# Side-chain recognition between a minibinder and a DUF1320 protein

A valine sits in a surface loop of the target, a DUF1320 domain-containing protein, just after a proline and a leucine and just before a lysine. From this hydrophobic landmark among charged neighbours, the site extends across the target's N-terminus to two short helical stretches. The binder is a helical miniprotein of 66 residues. All structures and binding outcomes here are computed from modelled interfaces, and none is measured.

Target sequence: MNIHYITLLNLSERPGLVELSQLVAQDGEMPVDANLLEVIINGGDVSSWLPDDVINANRAISRINESIADAEAEINGFLRQRGHRLPLVKVPRLLADWARIIVRYKLHRNRVSDEKSDPIVRDYKQVLGFLKLVADGKYSLGIDDALSVAGGVPQQTGPVRIFDMNTLRDFGR

Starting binder: SKERERILRQMAELIADQAENLAEFKRKQADPSASEMEKRRATLKFKEQTADFIDGMKILLKQLAQ

The binder's first helix lies by the target's R85, V89, K90 and D145. Its second runs from the target's N42 and L9, past I3, to P87 and V89. Each trial edits one binder residue and is compared with the baseline, the best design up to that point.

Trial 1. I59V, in the second helix, leaves predicted binding unchanged. Valine rests against the target's P87 and V89 just as isoleucine does, so the shorter branched side chain appears sufficient for this hydrophobic patch. The baseline keeps I59.

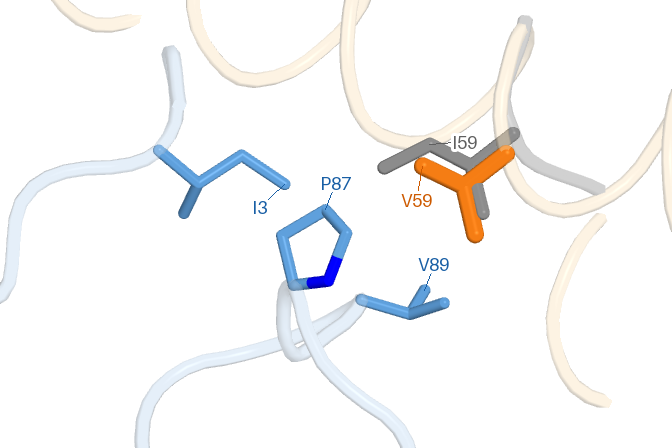
I59V beside the target's I3, P87 and V89, with the old side chain in gray, the new one in orange and target residues in blue. Here and below, any dashes link polar atoms that lie close in one sampled model; the description keeps to bonds found in a majority of the models.

Trial 2. With G56L, predicted binding is reduced. Glycine only grazes the target's I3 and V89, whereas leucine packs against both and against P87. The binder's Q10 and D52 also gain packing, but its E48 loses hold of the target's T7 and L9. Bulk here may prop the second helix away from the surface farther along, and G56 stays.

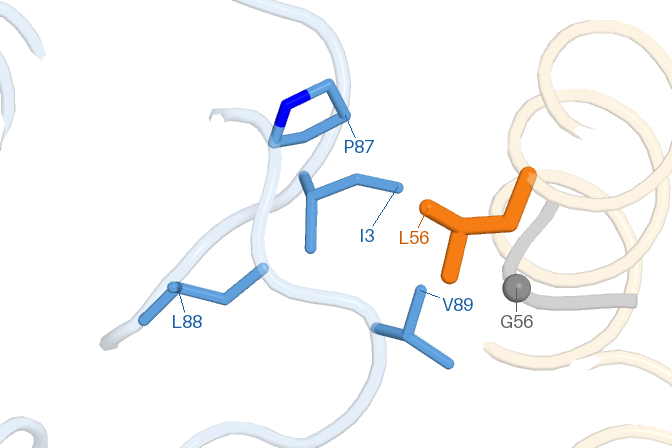
G56L with the target's I3, P87, L88 and V89.

Trial 3. L14K, in the first helix, brings neither a predicted gain nor a loss. Packing on the target's V89 gives way to a hydrogen bond with that residue's backbone, while the binder's E13 forms a salt bridge with the target's K90. The polar contacts seem to offset the lost hydrophobic one. L14 is retained.

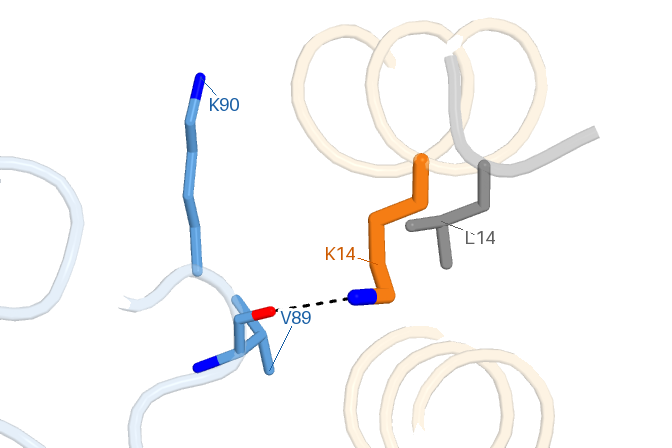
L14K next to the target's V89 and K90.

Trial 4. R9N makes no appreciable difference to predicted binding. Arginine pairs with the target's D145, while the shorter, neutral asparagine finds no lasting partner. The binder also shifts its pose, so this is not a clean test of the salt bridge. The baseline keeps R9.

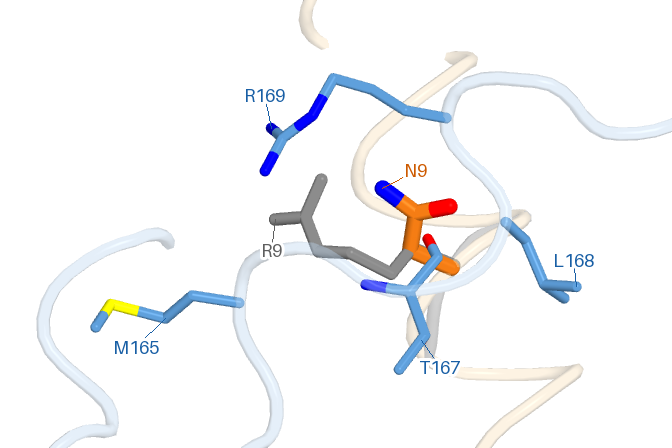
R9N, with the old binder laid onto the new pose, near the target's M165, T167, L168 and R169.

Trial 5. L60F makes the design less likely to bind, by the model. Both side chains lean on the target's V89. With phenylalanine, the binder's D55 gains a hydrogen bond to the backbone of the target's N2, but its R9 separates from the target's D145. The rigid ring may fit less comfortably than leucine, though the contacts do not settle the cause. L60 stays.

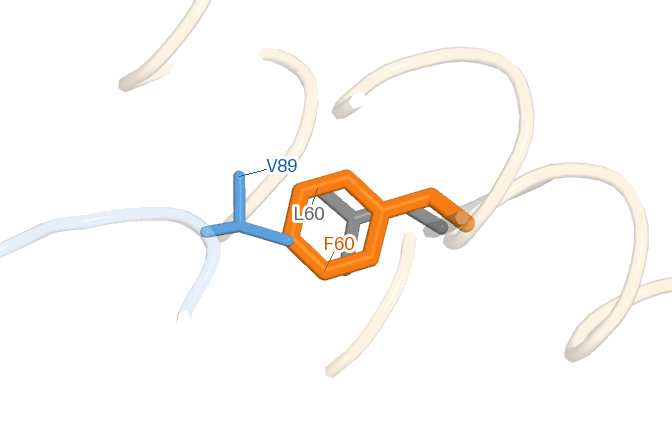
L60F against the target's V89.

Trial 6. Q63K, near the end of the second helix, gives a predicted loss. Glutamine lightly brushes the target's R85, whereas lysine makes a salt bridge with the target's D145. Meanwhile the binder's R9 loses its own bridge to D145, and its E3 and R6 part from the target's R85. The added positive charge seems to disrupt an existing network, at a cost that new packing of the binder's M37 on the target's E38 does not cover. Q63 is kept.

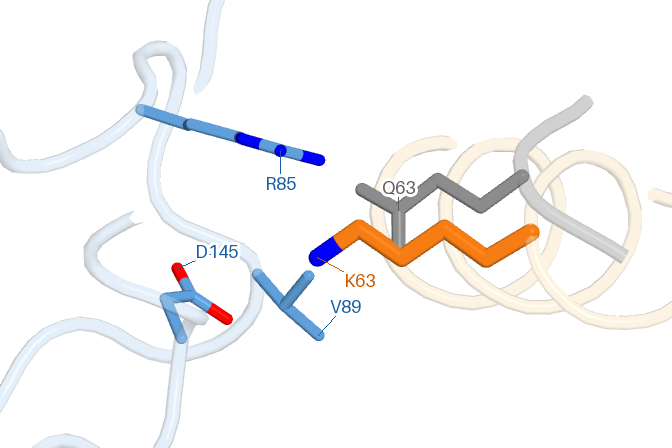
Q63K among the target's R85, V89 and D145.

Trial 7. Predicted binding is reduced by E48F, midway along the second helix. Glutamate packs on the target's T7 and L9 and hydrogen-bonds to T7, while phenylalanine keeps only the L9 contact. A large nonpolar ring may suit this partly polar spot less well than a flexible chain with a polar tip. E48 remains.

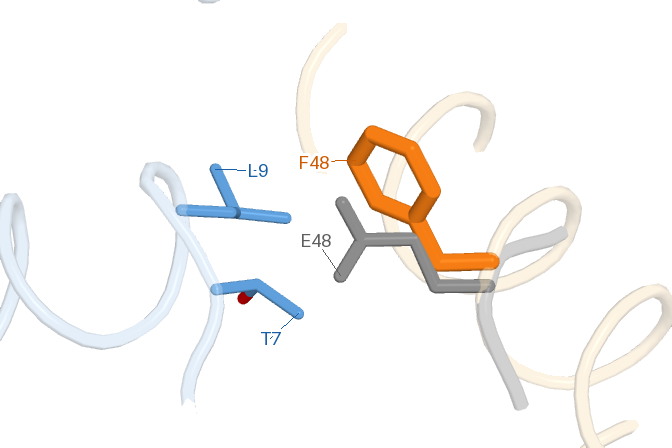
E48F beside the target's T7 and L9.

Trial 8. R41M causes a large predicted loss. Arginine, in the second helix, lies against the target's L9 and hydrogen-bonds to its S12. With methionine, the model cannot place the binder reliably, so there are no new contacts to interpret. Methionine offers hydrophobic surface but no side-chain hydrogen-bond donor, which suggests that packing alone is not enough here. The edit is dropped.

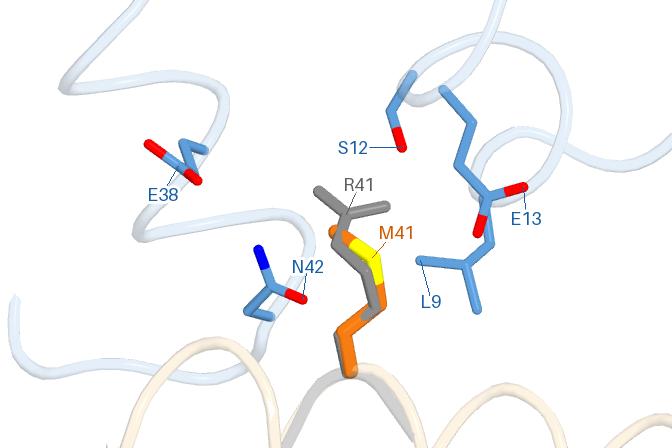
R41M, laid onto the earlier design's pose, with the target's L9, S12, E13, E38 and N42.

Trial 9. After T43V, predicted binding is unchanged. Neither threonine nor the similarly shaped valine makes a persistent contact with the target from this position on the second helix, so the hydroxyl seems to matter little. The baseline keeps T43.

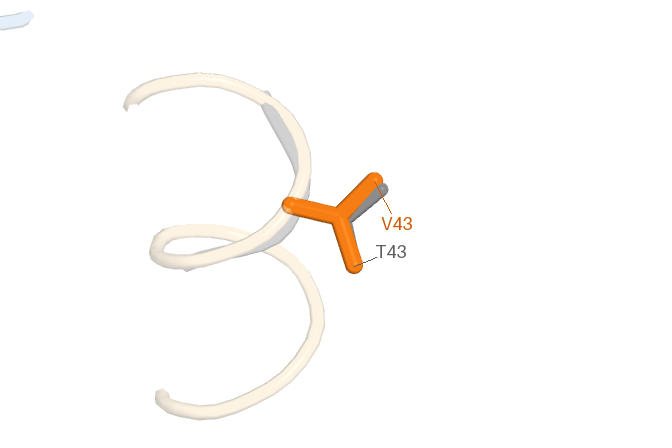
T43V, with no target residue close enough to be drawn.

Trial 10. With Q10L, in the first helix, predicted binding is improved. Glutamine skims the target's D145, while leucine skims its V89, and the binder's D52 now packs on the target's I3. A nonpolar side chain is a plausible match for the valine, but such light contacts explain the result only in part. Q10L enters the baseline.

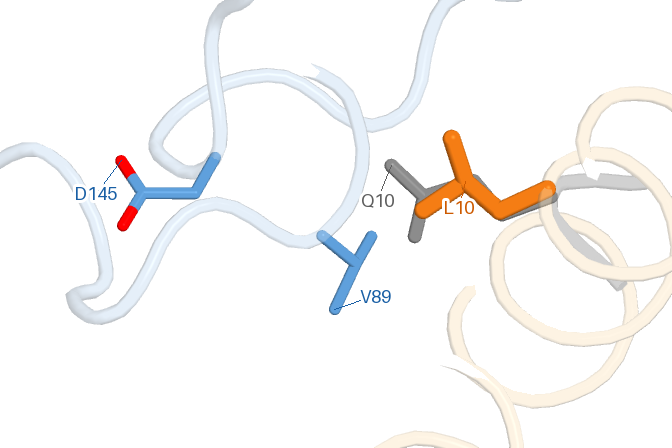
Q10L with the target's V89 and D145.

Trial 11. D52A makes the design more likely to bind, by the model. Alanine preserves the packing on the target's I3, and the binder's A51 and D55 now both meet the target's N2, D55 with a hydrogen bond. Removing a charge from beside a hydrophobic residue probably lets the second helix settle closer to the target's N-terminus. Alanine also favors helix formation more than aspartate does. D52A is carried forward.

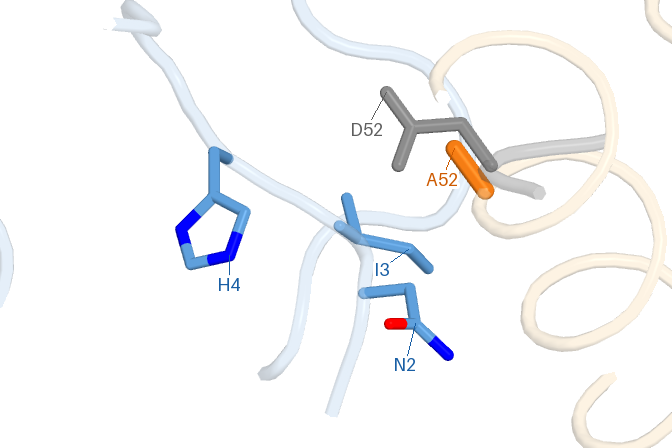
D52A near the target's N2, I3 and H4.

Trial 12. A51E leaves predicted binding about where it was. Glutamate touches the target's N2 as alanine does, and its charge finds no partner. Packing of the binder's R6 on the target's A146, and of its R41 on the target's E13, lapses without evident cost. A51 stays.

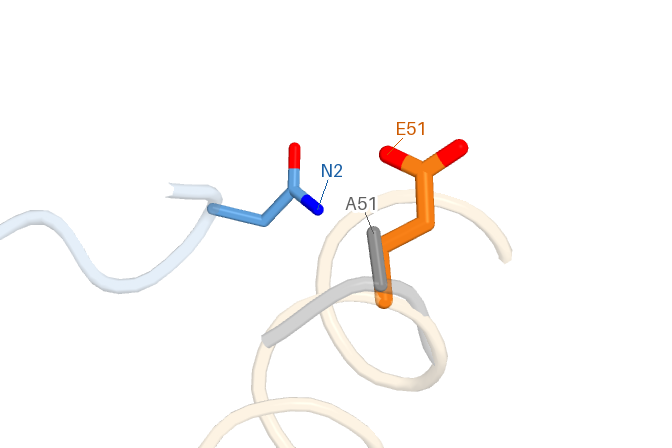
A51E next to the target's N2.

Trial 13. E13I, in the binder's first helix, has no clear effect on predicted binding. Both side chains pack on the target's K90, whose long aliphatic stem can accept a nonpolar neighbour. The binder's R41 again loses its packing on the target's E13. The binder's own E13 is retained, though its charge appears dispensable.

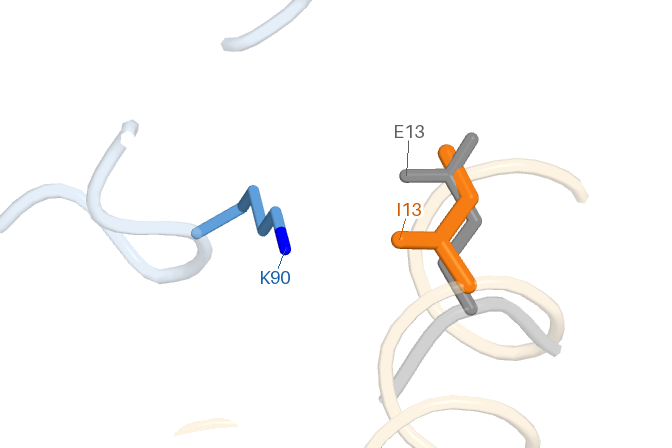
The binder's E13I edit beside the target's K90.

Trial 14. Predicted binding is unchanged by K45L. In this baseline, lysine forms a salt bridge with the target's E13. Leucine packs on the target's L9 instead, and the binder's R41 no longer packs on that glutamate. The second helix here faces both charged and hydrophobic surface, and either pairing seems to serve. K45 remains.

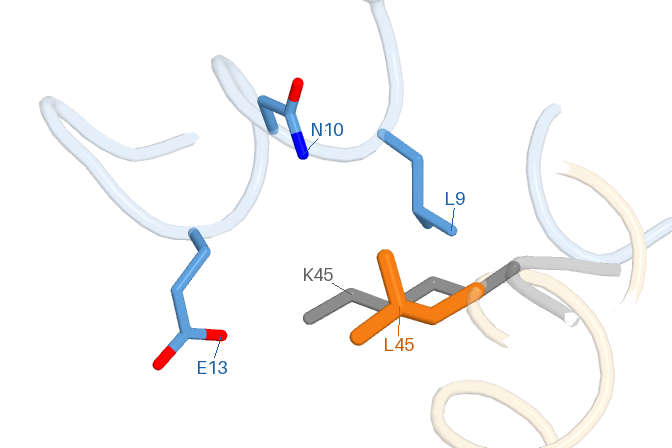
K45L with the target's L9, N10 and E13.

Trial 15. E48Q yields no predicted gain or loss. Glutamine keeps the packing on the target's L9 but gives up both the hydrogen bond and the packing at its T7. Phenylalanine lost the same contacts in trial 7, on an earlier baseline, so that predicted loss may owe more to the ring's bulk or nonpolar character than to the missing bond. E48 is kept.

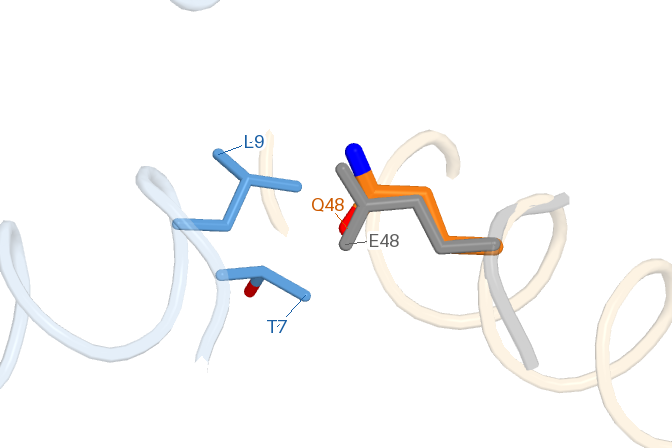
E48Q beside the target's T7 and L9.

Trial 16. R41H brings a predicted gain. In this baseline, arginine packs on the target's L9, E13 and N42, hydrogen-bonds to S12 and the L9 backbone, and forms a salt bridge with E13. Histidine keeps the packing but replaces those polar links with hydrogen bonds to the target's E13 and N42, and the binder's K45 gains packing on the same glutamate. The compact ring may bridge the two target helices with less flexibility to give up. Together with trial 8, this points to a need for hydrogen bonding more than for positive charge. R41H joins the baseline.

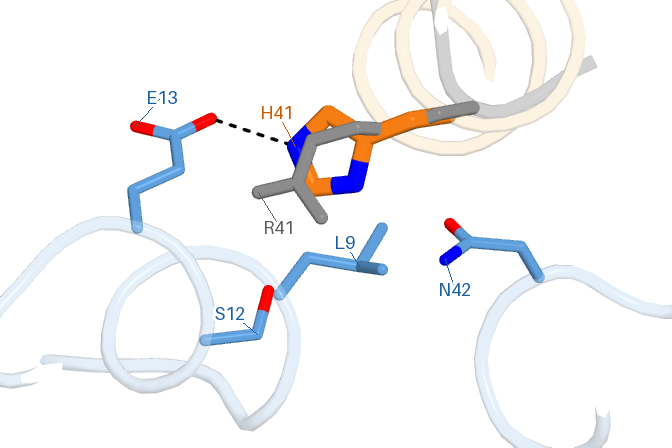
R41H among the target's L9, S12, E13 and N42.

Trial 17. L10F makes the design far less likely to bind, by the model. Leucine by now packs on the target's V89, but with phenylalanine no dependable bound arrangement emerges. Given the predicted gain from glutamine to leucine, the position seems to welcome a nonpolar side chain of moderate size and may lack room for a ring. L10 stays.

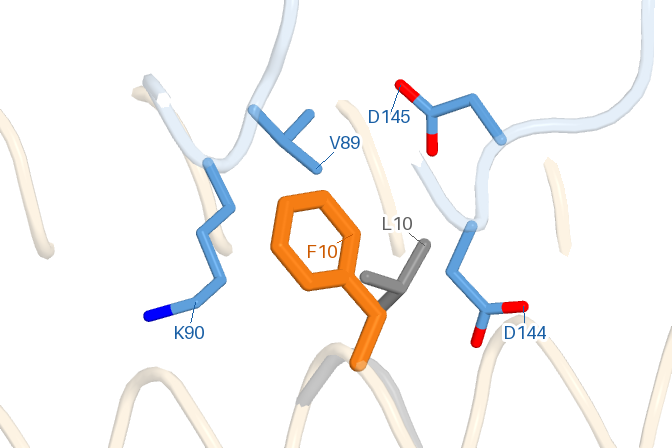
L10F, laid onto the earlier design's pose, near the target's V89, K90, D144 and D145.

Trial 18. With A51S, predicted binding is unchanged. Serine rests on the target's N2 as alanine does, and its hydroxyl adds no hydrogen bond to the target. As with glutamate in trial 12, the position appears tolerant. A51 is retained.

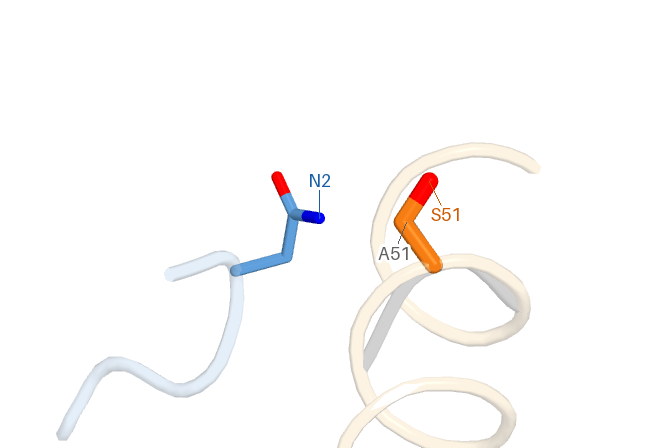
A51S next to the target's N2.

Trial 19. E3Q, near the start of the first helix, produces a large predicted loss. Glutamate forms a salt bridge with the target's R85, and with glutamine the model finds no convincing placement for the binder. The two side chains are nearly the same shape, so charge is the likely cause. The glutamate may also offset repulsion between the binder's R6 and the target's R85. E3 is kept.

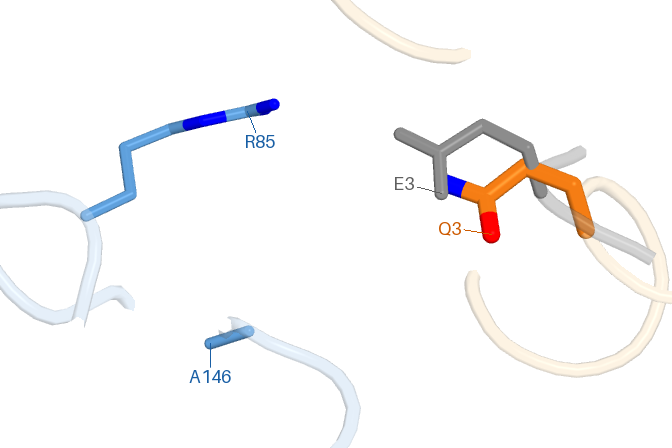
E3Q, laid onto the earlier design's pose, with the target's R85 and A146.

The best design overall is the one from trial 16, which carries Q10L, D52A and R41H. Its predicted binding is greatly improved over the start, and its interface is modelled with confidence.

Final binder: SKERERILRLMAELIADQAENLAEFKRKQADPSASEMEKRHATLKFKEQTAAFIDGMKILLKQLAQ

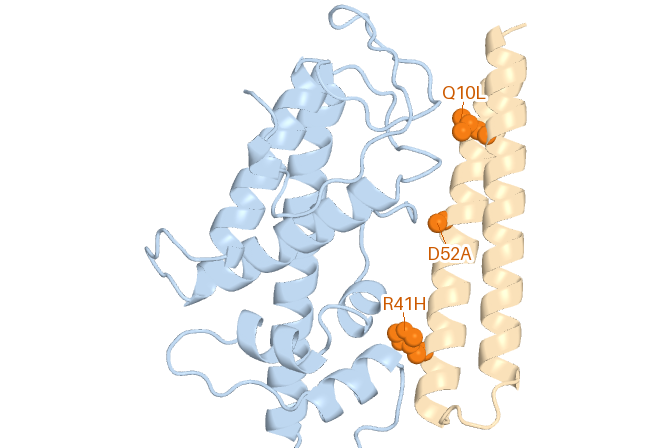
The whole final complex, with the target in pale blue, the binder in pale orange and the side chains that differ from the start as orange spheres.

The predictions favor a binder that surrounds the target's V89 with aliphatic side chains of moderate size, here L10, L14, I59 and L60. Valine is tolerated at binder position 59 and lysine at 14, but phenylalanine is disfavored at 60 and strongly so at 10. Along the target's N-terminus, small residues are preferred: alanine over aspartate at binder position 52, and glycine over leucine at 56, with the binder's D55 hydrogen-bonding to the target's N2.

At the ends of the interface, the predictions favor polar partners. The target's R85 calls for a negative charge at binder position 3, with glutamine rather than lysine at 63, while the binder's D17 pairs with the target's K90. Between the target's L9, E13 and N42, binder position 41 needs a side chain that both packs and hydrogen-bonds, with histidine the best of those tried. Position 48 accepts glutamate or glutamine, and binder positions 13, 43, 45 and 51 allow some latitude. By these predictions, the changes most to be avoided are neutralizing the binder's E3, placing methionine at 41 and crowding the target's V89 with aromatic rings.